The target is a bacterial toxin, or possibly one domain of it.

Target sequence: MKVHKSALKHGIPEEDSIYAATWALWIEDLDEDSPARQLRLGFDQSGRLLEIVLLVFDSGNELIIHSMKARPHMKNLLP

Starting minibinder, 90 residues long: DKKKKRSALRRMLRRAIRRALRKVARQISRLKKVIRELLRRYRRLKKSKSKSEEDKREIRRIIKMIKIARKWLKRFREQDKKLKKILKSL

Backbone model:
Amino acid sequence: MKVHKSALKHGIPEEDSIYAATWALWIEDLDEDSPARQLRLGFDQSGRLLEIVLLVFDSGNELIIHSMKARPHMKNLLP
Amino acid sequence: DKKKKRSALRRMLRRAIRRALRKVARQISRLKKVIRELLRRYRRLKKSKSKSEEDKREIRRIIKMIKIARKWLKRFREQDKKLKKILKSL
């Protein structure tokens, strides 16, 4: 799992983005295209809920393209 | 005319509920998998004879995440039960 430069713009450290995406508790497919785009919600190493978008390539490789503190409306996706 | 409109509404509501049930089922499956993997990682870290300060912090994070994941799993199971009840009433 790698982190693209575009995922750094909100000041989330690369390690926190990888950790949150690895242990994500919510995963939603955003489209049917290739590579697949996924929304993930997961906690980082400091316990902050992150909103992450990543690409899943046909090879199985994963690339995080967006990472930020979860916006309040994203918490409404959860029970 | 009124009967036909009510039947169409019921069919539309059934489709929406079935879509919601599929999403909930996927999340339940994912949460079970994440909890299993977190427990596996926890056991590996607990077995370590020499734990760094980072290892100790990771153990604490894993315990917290498992507690949260179990709460969400319970909520998703409750949502699944509720949606099935509504579907039966349609």
């Amino acid at each position: 799992m790698k982190v693209h430069k575009s995922a750094l713009k909100h000041g989330i450290p690369e390690e926190d983005s990888i950790y949150a995406a690895t242990w994500a508790l919510w995963i939603e497919d955003l489209d049917e295209d290739s590579p697949a785009r996924q929304l993930r919600l997961g906690f980082d190493q400091s316990g902050r809920l992150l909103e992450i978008v990543l690409l899943v390539f046909d090879s199985g490789n994963e690339l995080i393209i967006h990472s930020m503190k979860a916006r309040p409306h994203m918490k409404n996706l959860l029970p | 005319d009124k009967k036909k409109k009510r039947s169409a509404l019921r069919r539309m509501l059934r489709r929406a509920i079935r879509r919601a049930l599929r999403k909930v089922a996927r999340q339940i499956s994912r949460l079970k998998k994440v909890i299993r993997e977190l427990l596996r990682r926890y056991r590996r870290l607990k077995k370590s004879k020499s734990k760094s300060e980072e290892d100790k912090r990771e153990i604490r994070r894993i315990i917290k995440m498992i507690k949260i994941a179990r709460k969400w799993l319970k909520r998703f199971r409750e949502q699944d039960k509720k949606l099935k009840k509504i579907l039966k009433s349609l």

The site on the target centres on strand residues Leu25, Trp26, Ile27 and Phe43, flanked by helical Tyr19 and loop residues including Trp23, Gln45, Leu78 and Pro79. Two binder helices face it. Every structure and binding effect described here is a computational prediction, not a measurement. Each round makes swaps in the baseline, the best binder so far.

## Round 1: Leucine 38

Is there a binding penalty for Leu38Ala? Yes, a large one is predicted. Leu38, on the binder's first helix, rests against the target's Trp23, and with alanine no reliable pose emerges. A methyl group is probably too short to cover the indole ring in this arrangement.

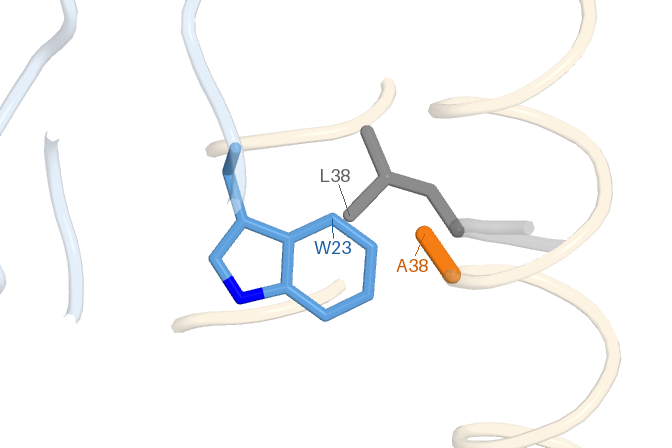
Leu38Ala beside target Trp23, with the old side chain gray, the new one orange and target residues blue. Only one of the repeated predictions is pictured each time, with dashes for its possible hydrogen bonds; the text follows the consensus of the predictions, so the two can differ.

## Round 2: Both helices

Is Arg30Lys+Lys33Ala+Trp72Phe deleterious to binding? No, it is predicted to be neutral. Lysine keeps arginine's contact with target Ile27, and position 33 has no lasting contact either way. On the second helix, Phe72 retains target Leu25 and Leu78 and adds Leu77 and Pro79, while binder Arg26 gains a salt bridge to target Asp29. These additions bring no net gain, and the individual effects cannot be separated.

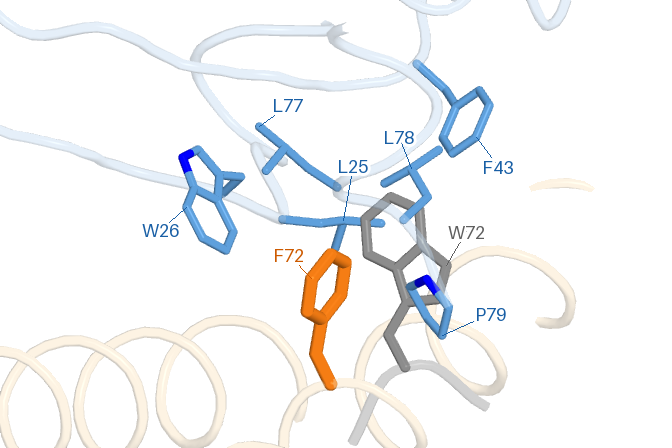
Trp72Phe among target Leu25, Leu77, Leu78 and Pro79.

## Round 3: Glutamate 58

Does Glu58Asp weaken or strengthen the grip? It weakens the modelled grip sharply. Glu58, on the second helix, lies against target Tyr19 and hydrogen-bonds to it. Aspartate has the same charge but is one carbon shorter, and the complex no longer settles convincingly, which suggests that reach matters here.

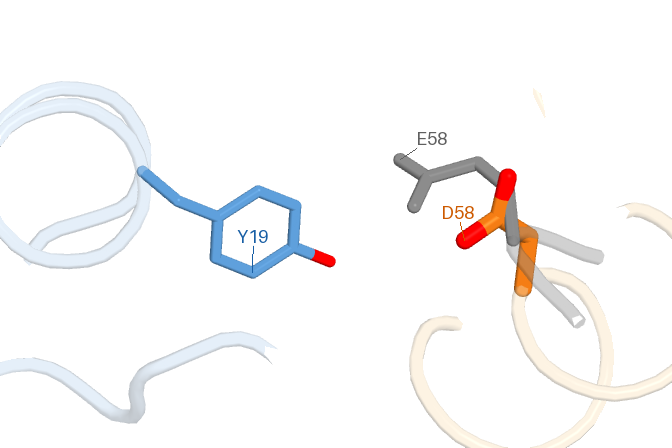
Glu58Asp beside target Tyr19.

## Round 4: Glutamine 27

Imagine a binder differing from the baseline only by Gln27Glu: how would its affinity compare? Its predicted affinity is far lower. This first-helix glutamine touches target Trp26 and hydrogen-bonds to the backbone of target Ile27. Glutamate yields no dependable pose, perhaps because a negative charge is unwelcome beside the strand's backbone carbonyls.

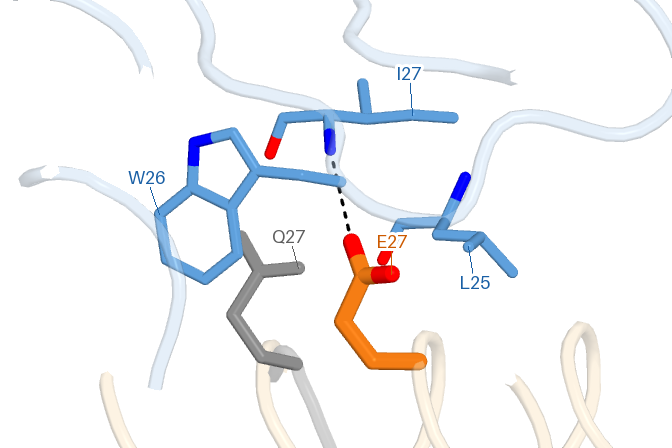
Gln27Glu near target Leu25, Trp26 and Ile27.

## Round 5: Leucine 31

Would skipping Leu31Ile mean missing a better binder? No, predicted binding declines steeply. Leu31, on the first helix, meets target Leu25, whereas the isoleucine version finds no clear placement. Both are equally greasy, so shape is the likely issue: isoleucine branches right beside the backbone.

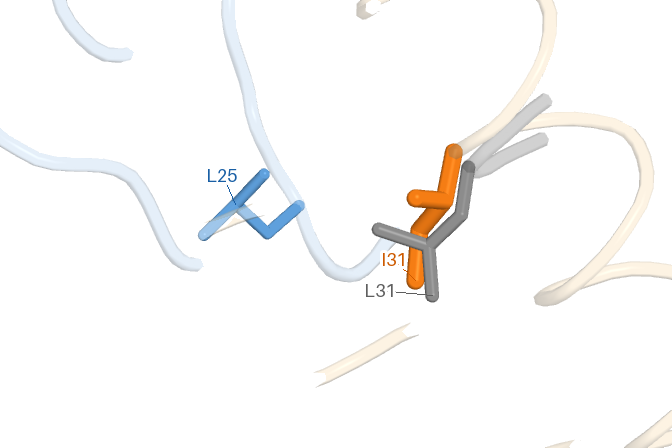
Leu31Ile against target Leu25.

## Round 6: Arginine 30

What happens to binding with Arg30Phe? It is predicted to decrease. Arg30 lies along target Ile27, and phenylalanine leaves the pose uncertain. Since lysine kept this contact in round 2, the position may suit a flexible, positively charged chain better than a rigid ring.

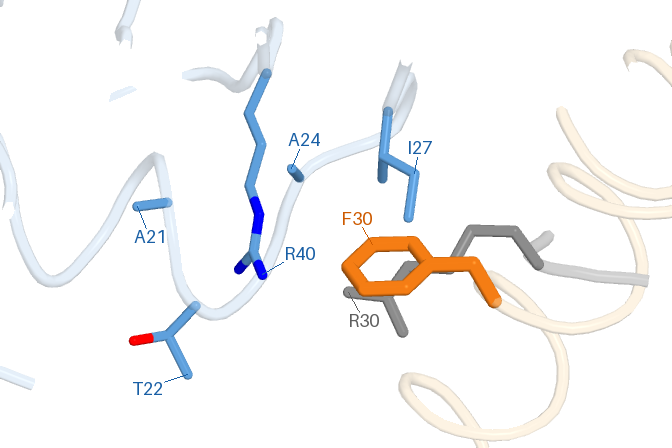
Arg30Phe near target Ala24 and Ile27.

## Round 7: Glutamate 37

Does Glu37His carry a binding penalty? None; the prediction is a bonus. On the first helix, glutamate touches only target Trp23. Histidine keeps that contact and also nestles against target Tyr19 and hydrogen-bonds to it, plausibly because a polar ring can do both jobs.

The pose shifts too. Binder Val34 takes over from Leu38 and Arg41 at target Trp23. Arg41 now hydrogen-bonds to target Tyr19 and the backbone of target Gln45, while binder Glu58 loses its bond to Tyr19. His37 joins the baseline.

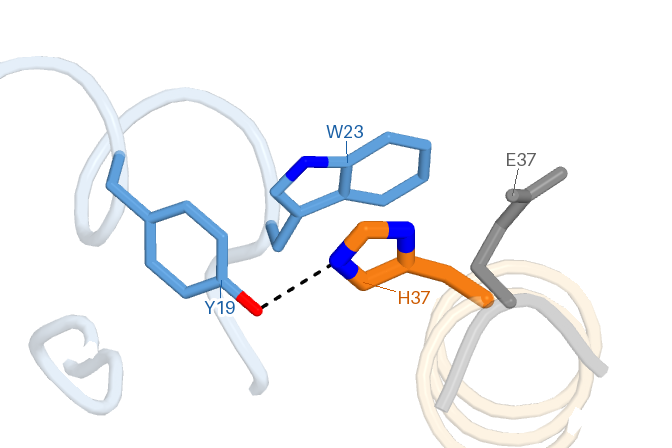
Glu37His with target Tyr19 and Trp23, the old binder laid onto the new pose.

## Round 8: Position 38 again

Is Leu38Phe deleterious? Yes, according to the prediction. Leu38 now only grazes target Tyr19. Phenylalanine reaches target Trp23, but the binder moves. Its Ile68 gains target Leu25 and Pro79, while its Leu31 leaves Leu25, and Gln27 and Arg41 lose their bonds to the target backbone. The larger ring seems to buy new contacts at the expense of established ones.

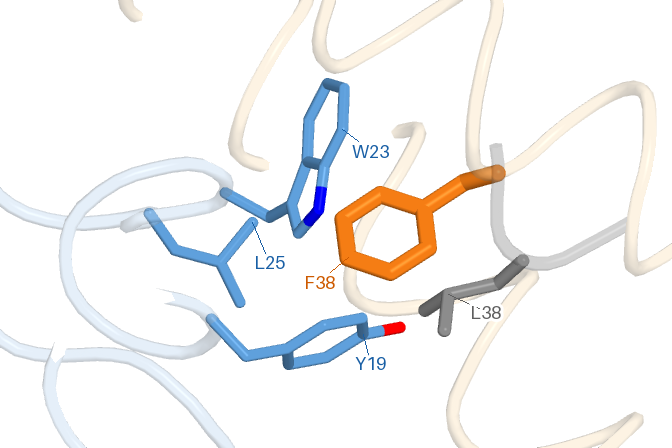
Leu38Phe near target Tyr19, Trp23 and Leu25.

## Round 9: Tryptophan 72

Does Trp72Phe, on its own, loosen or tighten the hold? It tightens the computed hold. Phenylalanine keeps tryptophan's contacts with target Leu25, Trp26 and Leu78 and adds Pro79, which binder Ile68 now reaches as well. The smaller, wholly nonpolar ring probably fits this hydrophobic patch more snugly. Round 2 included the same swap, but with companions and on an earlier baseline. Phe72 is carried forward.

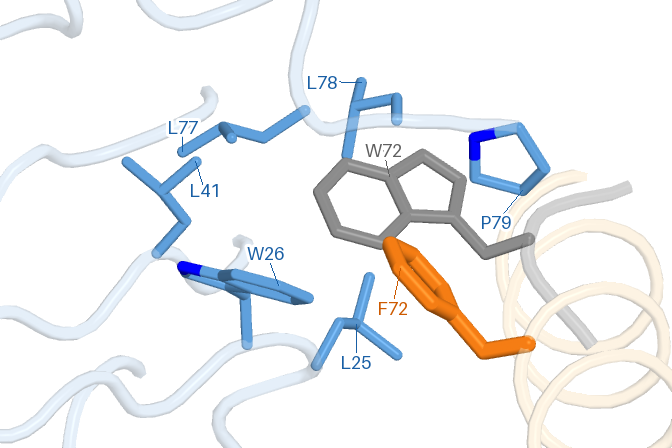
Trp72Phe among target Leu25, Trp26, Leu78 and Pro79.

## Round 10: Positions 27 and 61

How would a binder with Gln27Asn+Arg61Ala compare with the baseline? Its predicted affinity is higher. Asn27 gives up the hydrogen bond to target Ile27's backbone. On the second helix, Ala61 loses arginine's bond to the backbone of target Ser46 and only brushes that residue. Binder Met65 gains target Gly47, while Ile68 loses target Pro79.

The contacts do not readily explain the gain, and neither swap can claim it alone. Both are kept. Evidently the bond from position 27 is dispensable here, which points toward charge as the trouble in round 4.

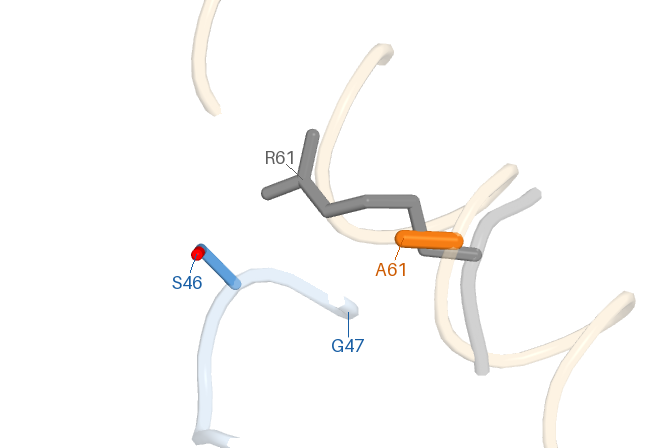
Arg61Ala beside target Ser46 and Gly47.

## Round 11: Phenylalanine 72

Would leaving out Phe72Tyr cost us a better binder? No, modelled binding falls a long way. Tyrosine holds target Leu78 and Pro79 but loses Leu25 and Trp26. Binder Lys71 also leaves target Pro79, although Arg75 gains a bond to its backbone. The added hydroxyl is probably hard to bury among these nonpolar side chains.

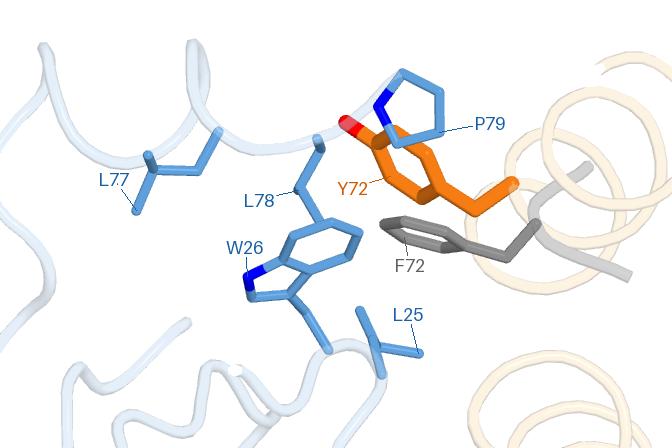
Phe72Tyr among target Leu25, Trp26, Leu78 and Pro79.

## Round 12: Positions 37 and 41

Suppose we introduce His37Ser+Arg41Lys: what happens? Predicted binding drops sharply. Both original residues touch and hydrogen-bond to target Tyr19, with His37 also covering target Trp23 and Arg41 bonding to the backbone of target Gln45. The variant has no trustworthy pose. Serine lacks the ring and lysine lacks arginine's forked hydrogen-bonding tip, so either loss, or both, could be responsible.

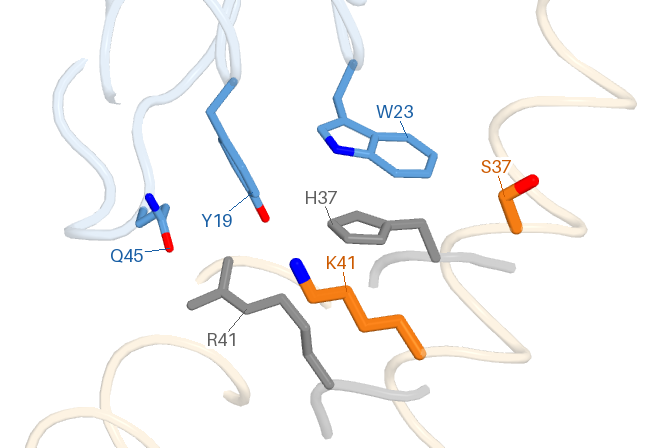
His37Ser+Arg41Lys near target Tyr19, Trp23 and Gln45.

## Round 13: Three nonpolar positions

Any binding penalty from Met12Ala+Ile62Leu+Ile68Val? None, and a gain is predicted. Positions 12 and 62 make no sustained contact with the target before or after, and Val68, on the second helix, meets target Phe43 just as isoleucine did. The contacts leave the improvement unexplained, though the binder's own packing might contribute. All three swaps enter the baseline.

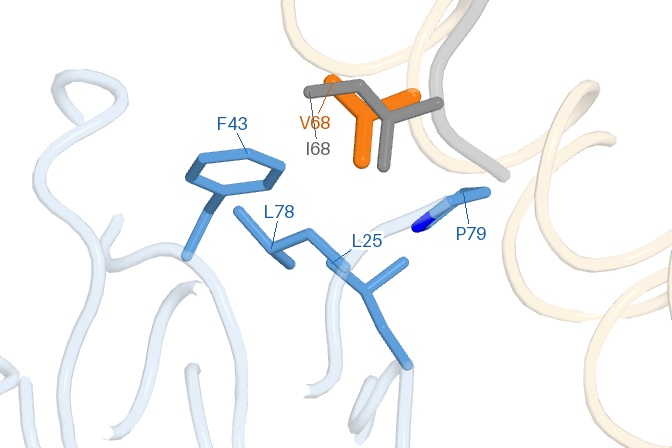
Ile68Val near target Leu25 and Phe43.

## Round 14: Positions 34 and 43

Is Val34Leu+Arg43Asn harmful to binding? No, it is neutral in the model. The longer Leu34 keeps target Trp23 and extends to Leu25, which binder Val68 now touches too. Binder position 43 stays clear of the target. Extra contact with an already covered leucine appears to add little, and the baseline stands.

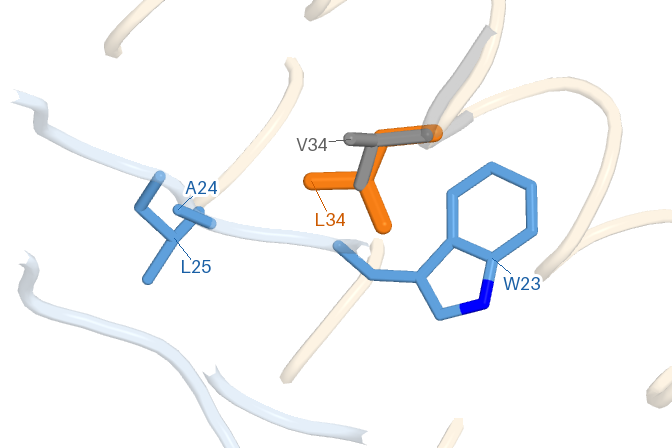
Val34Leu beside target Trp23 and Leu25.

## Round 15: Positions 45 and 68

Does Leu45Ala+Val68Ile weaken or strengthen the grip? Neither; the predicted grip is essentially unchanged. Binder position 45 has no regular partner on the target, and the restored Ile68 sits against target Phe43 as valine does. Either branched side chain seems to serve, a further reason not to credit valine alone for round 13.

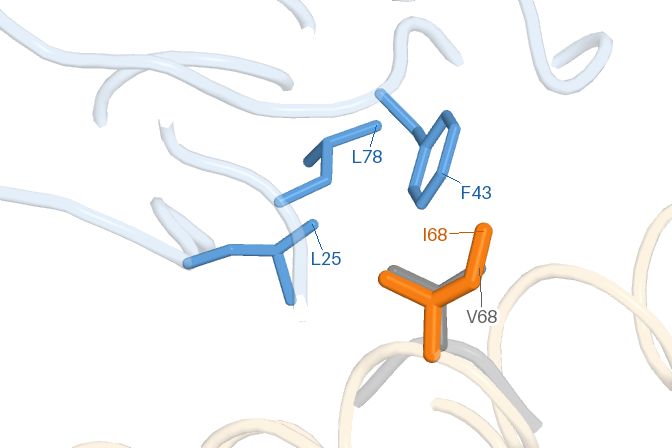
Val68Ile near target Leu25 and Phe43.

## Round 16: Positions 37, 41 and 72

Picture the baseline with His37Val+Arg41Leu+Phe72Leu: where does affinity go? It is predicted to be lower. Val37 keeps target Trp23 but loses Tyr19. Leu41 scarcely reaches Tyr19 and cannot hydrogen-bond to it or to target Gln45, and Leu72 loses target Leu78.

Elsewhere, binder Lys64 gains target Phe43 and a backbone bond to Gly47, Val68 gains target Leu25, and Met65 leaves Gly47. The missing polar network around Tyr19 is a plausible cause, though no swap is isolated.

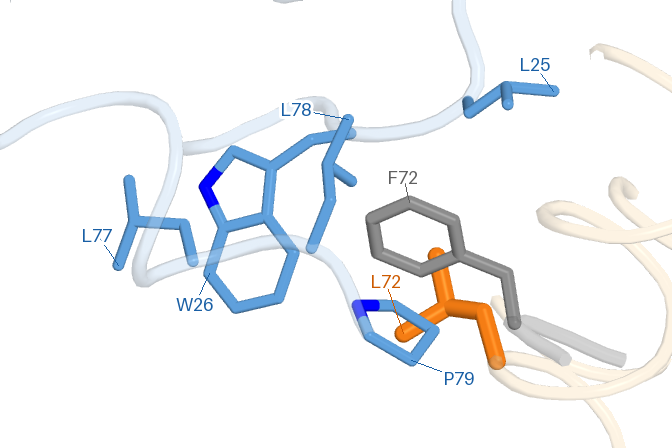
Phe72Leu among target Leu25, Trp26, Leu78 and Pro79.

## Round 17: Positions 41 and 65

Would passing over Arg41His+Met65Leu mean missing an improvement? No, computed binding declines greatly. The shorter His41 loses arginine's bonds to target Tyr19 and Gln45, and Leu65 keeps target Phe43 but not Gly47. Binder Val68 also slips off Phe43, and Arg75 loses its bond to the backbone of target Leu77. Both swaps shorten a flexible side chain, and either may contribute.

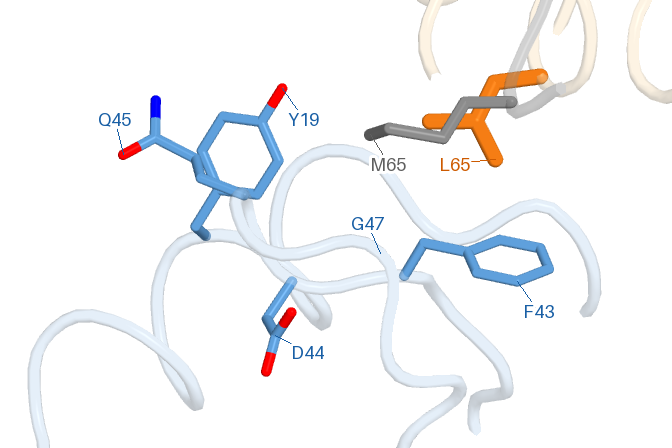
Met65Leu near target Phe43 and Gly47.

## Round 18: Positions 72, 75 and 76

What follows if we introduce Phe72Leu+Arg75Lys+Phe76Trp? Predicted binding stays put. Along the second helix, Leu72 again loses target Leu78, Lys75 drops the backbone bond to target Leu77, and Trp76 rests on target Trp26 as phenylalanine did. Leucine is tolerable in this company, hinting that round 16 suffered mainly at positions 37 and 41. The baseline is unchanged.

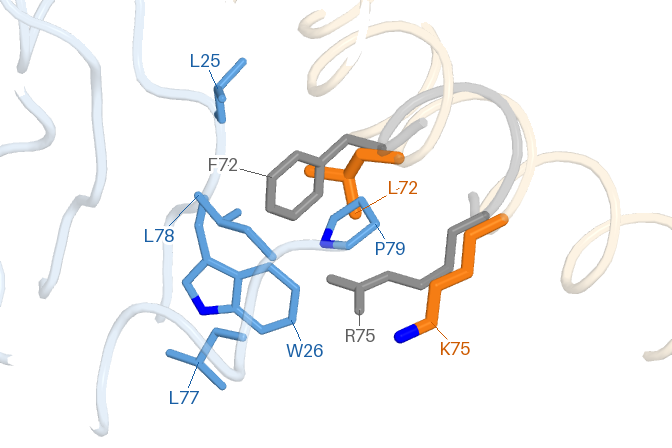
Phe72Leu+Arg75Lys near target Leu25, Trp26, Leu77, Leu78 and Pro79.

## What the target wants

The best design comes from round 13 and carries Met12Ala+Gln27Asn+Glu37His+Arg61Ala+Ile62Leu+Ile68Val+Trp72Phe. It is predicted to bind far better than the start, with a confidently modelled interface.

Final sequence: DKKKKRSALRRALRRAIRRALRKVARNISRLKKVIRHLLRRYRRLKKSKSKSEEDKREIRALIKMIKVARKFLKRFREQDKKLKKILKSL

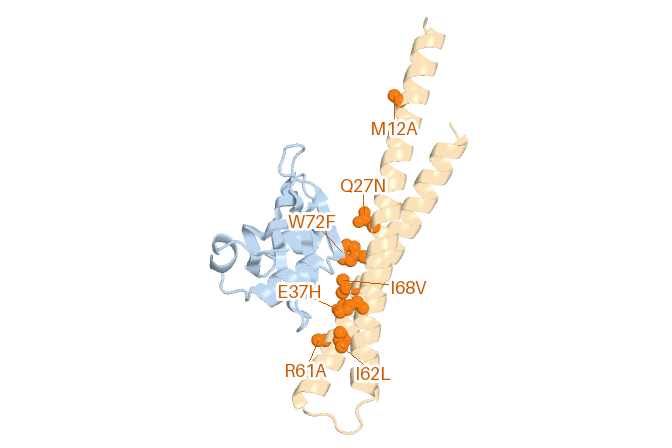
The whole final complex, with the target pale blue, the binder pale orange and side chains that differ from the start as orange spheres.

On the binder's first helix, the predictions favor a polar ring at 37 and arginine at 41, both hydrogen-bonding to target Tyr19. Leu31 covers target Leu25, and valine or leucine at 34 covers target Trp23. A long, positive side chain suits position 30, where arginine lies on target Ile27 and bonds to the backbone of target Ala24 and Leu25.

On the second helix, they favor nonpolar packing: Met65 and valine or isoleucine at 68 against target Phe43, phenylalanine at 72 among target Leu25, Trp26, Leu78 and Pro79, and an aromatic at 76 against Trp26.

The predictions argue against glutamate at 27, phenylalanine at 30, isoleucine at 31, alanine or phenylalanine at 38, aspartate at 58 and tyrosine at 72, though several were tried only in the starting pose. Every combination that replaces Arg41 also fares worse. Above all, they favor preserving the hydrogen bonds around target Tyr19 and keeping polar groups out of the patch around binder Phe72.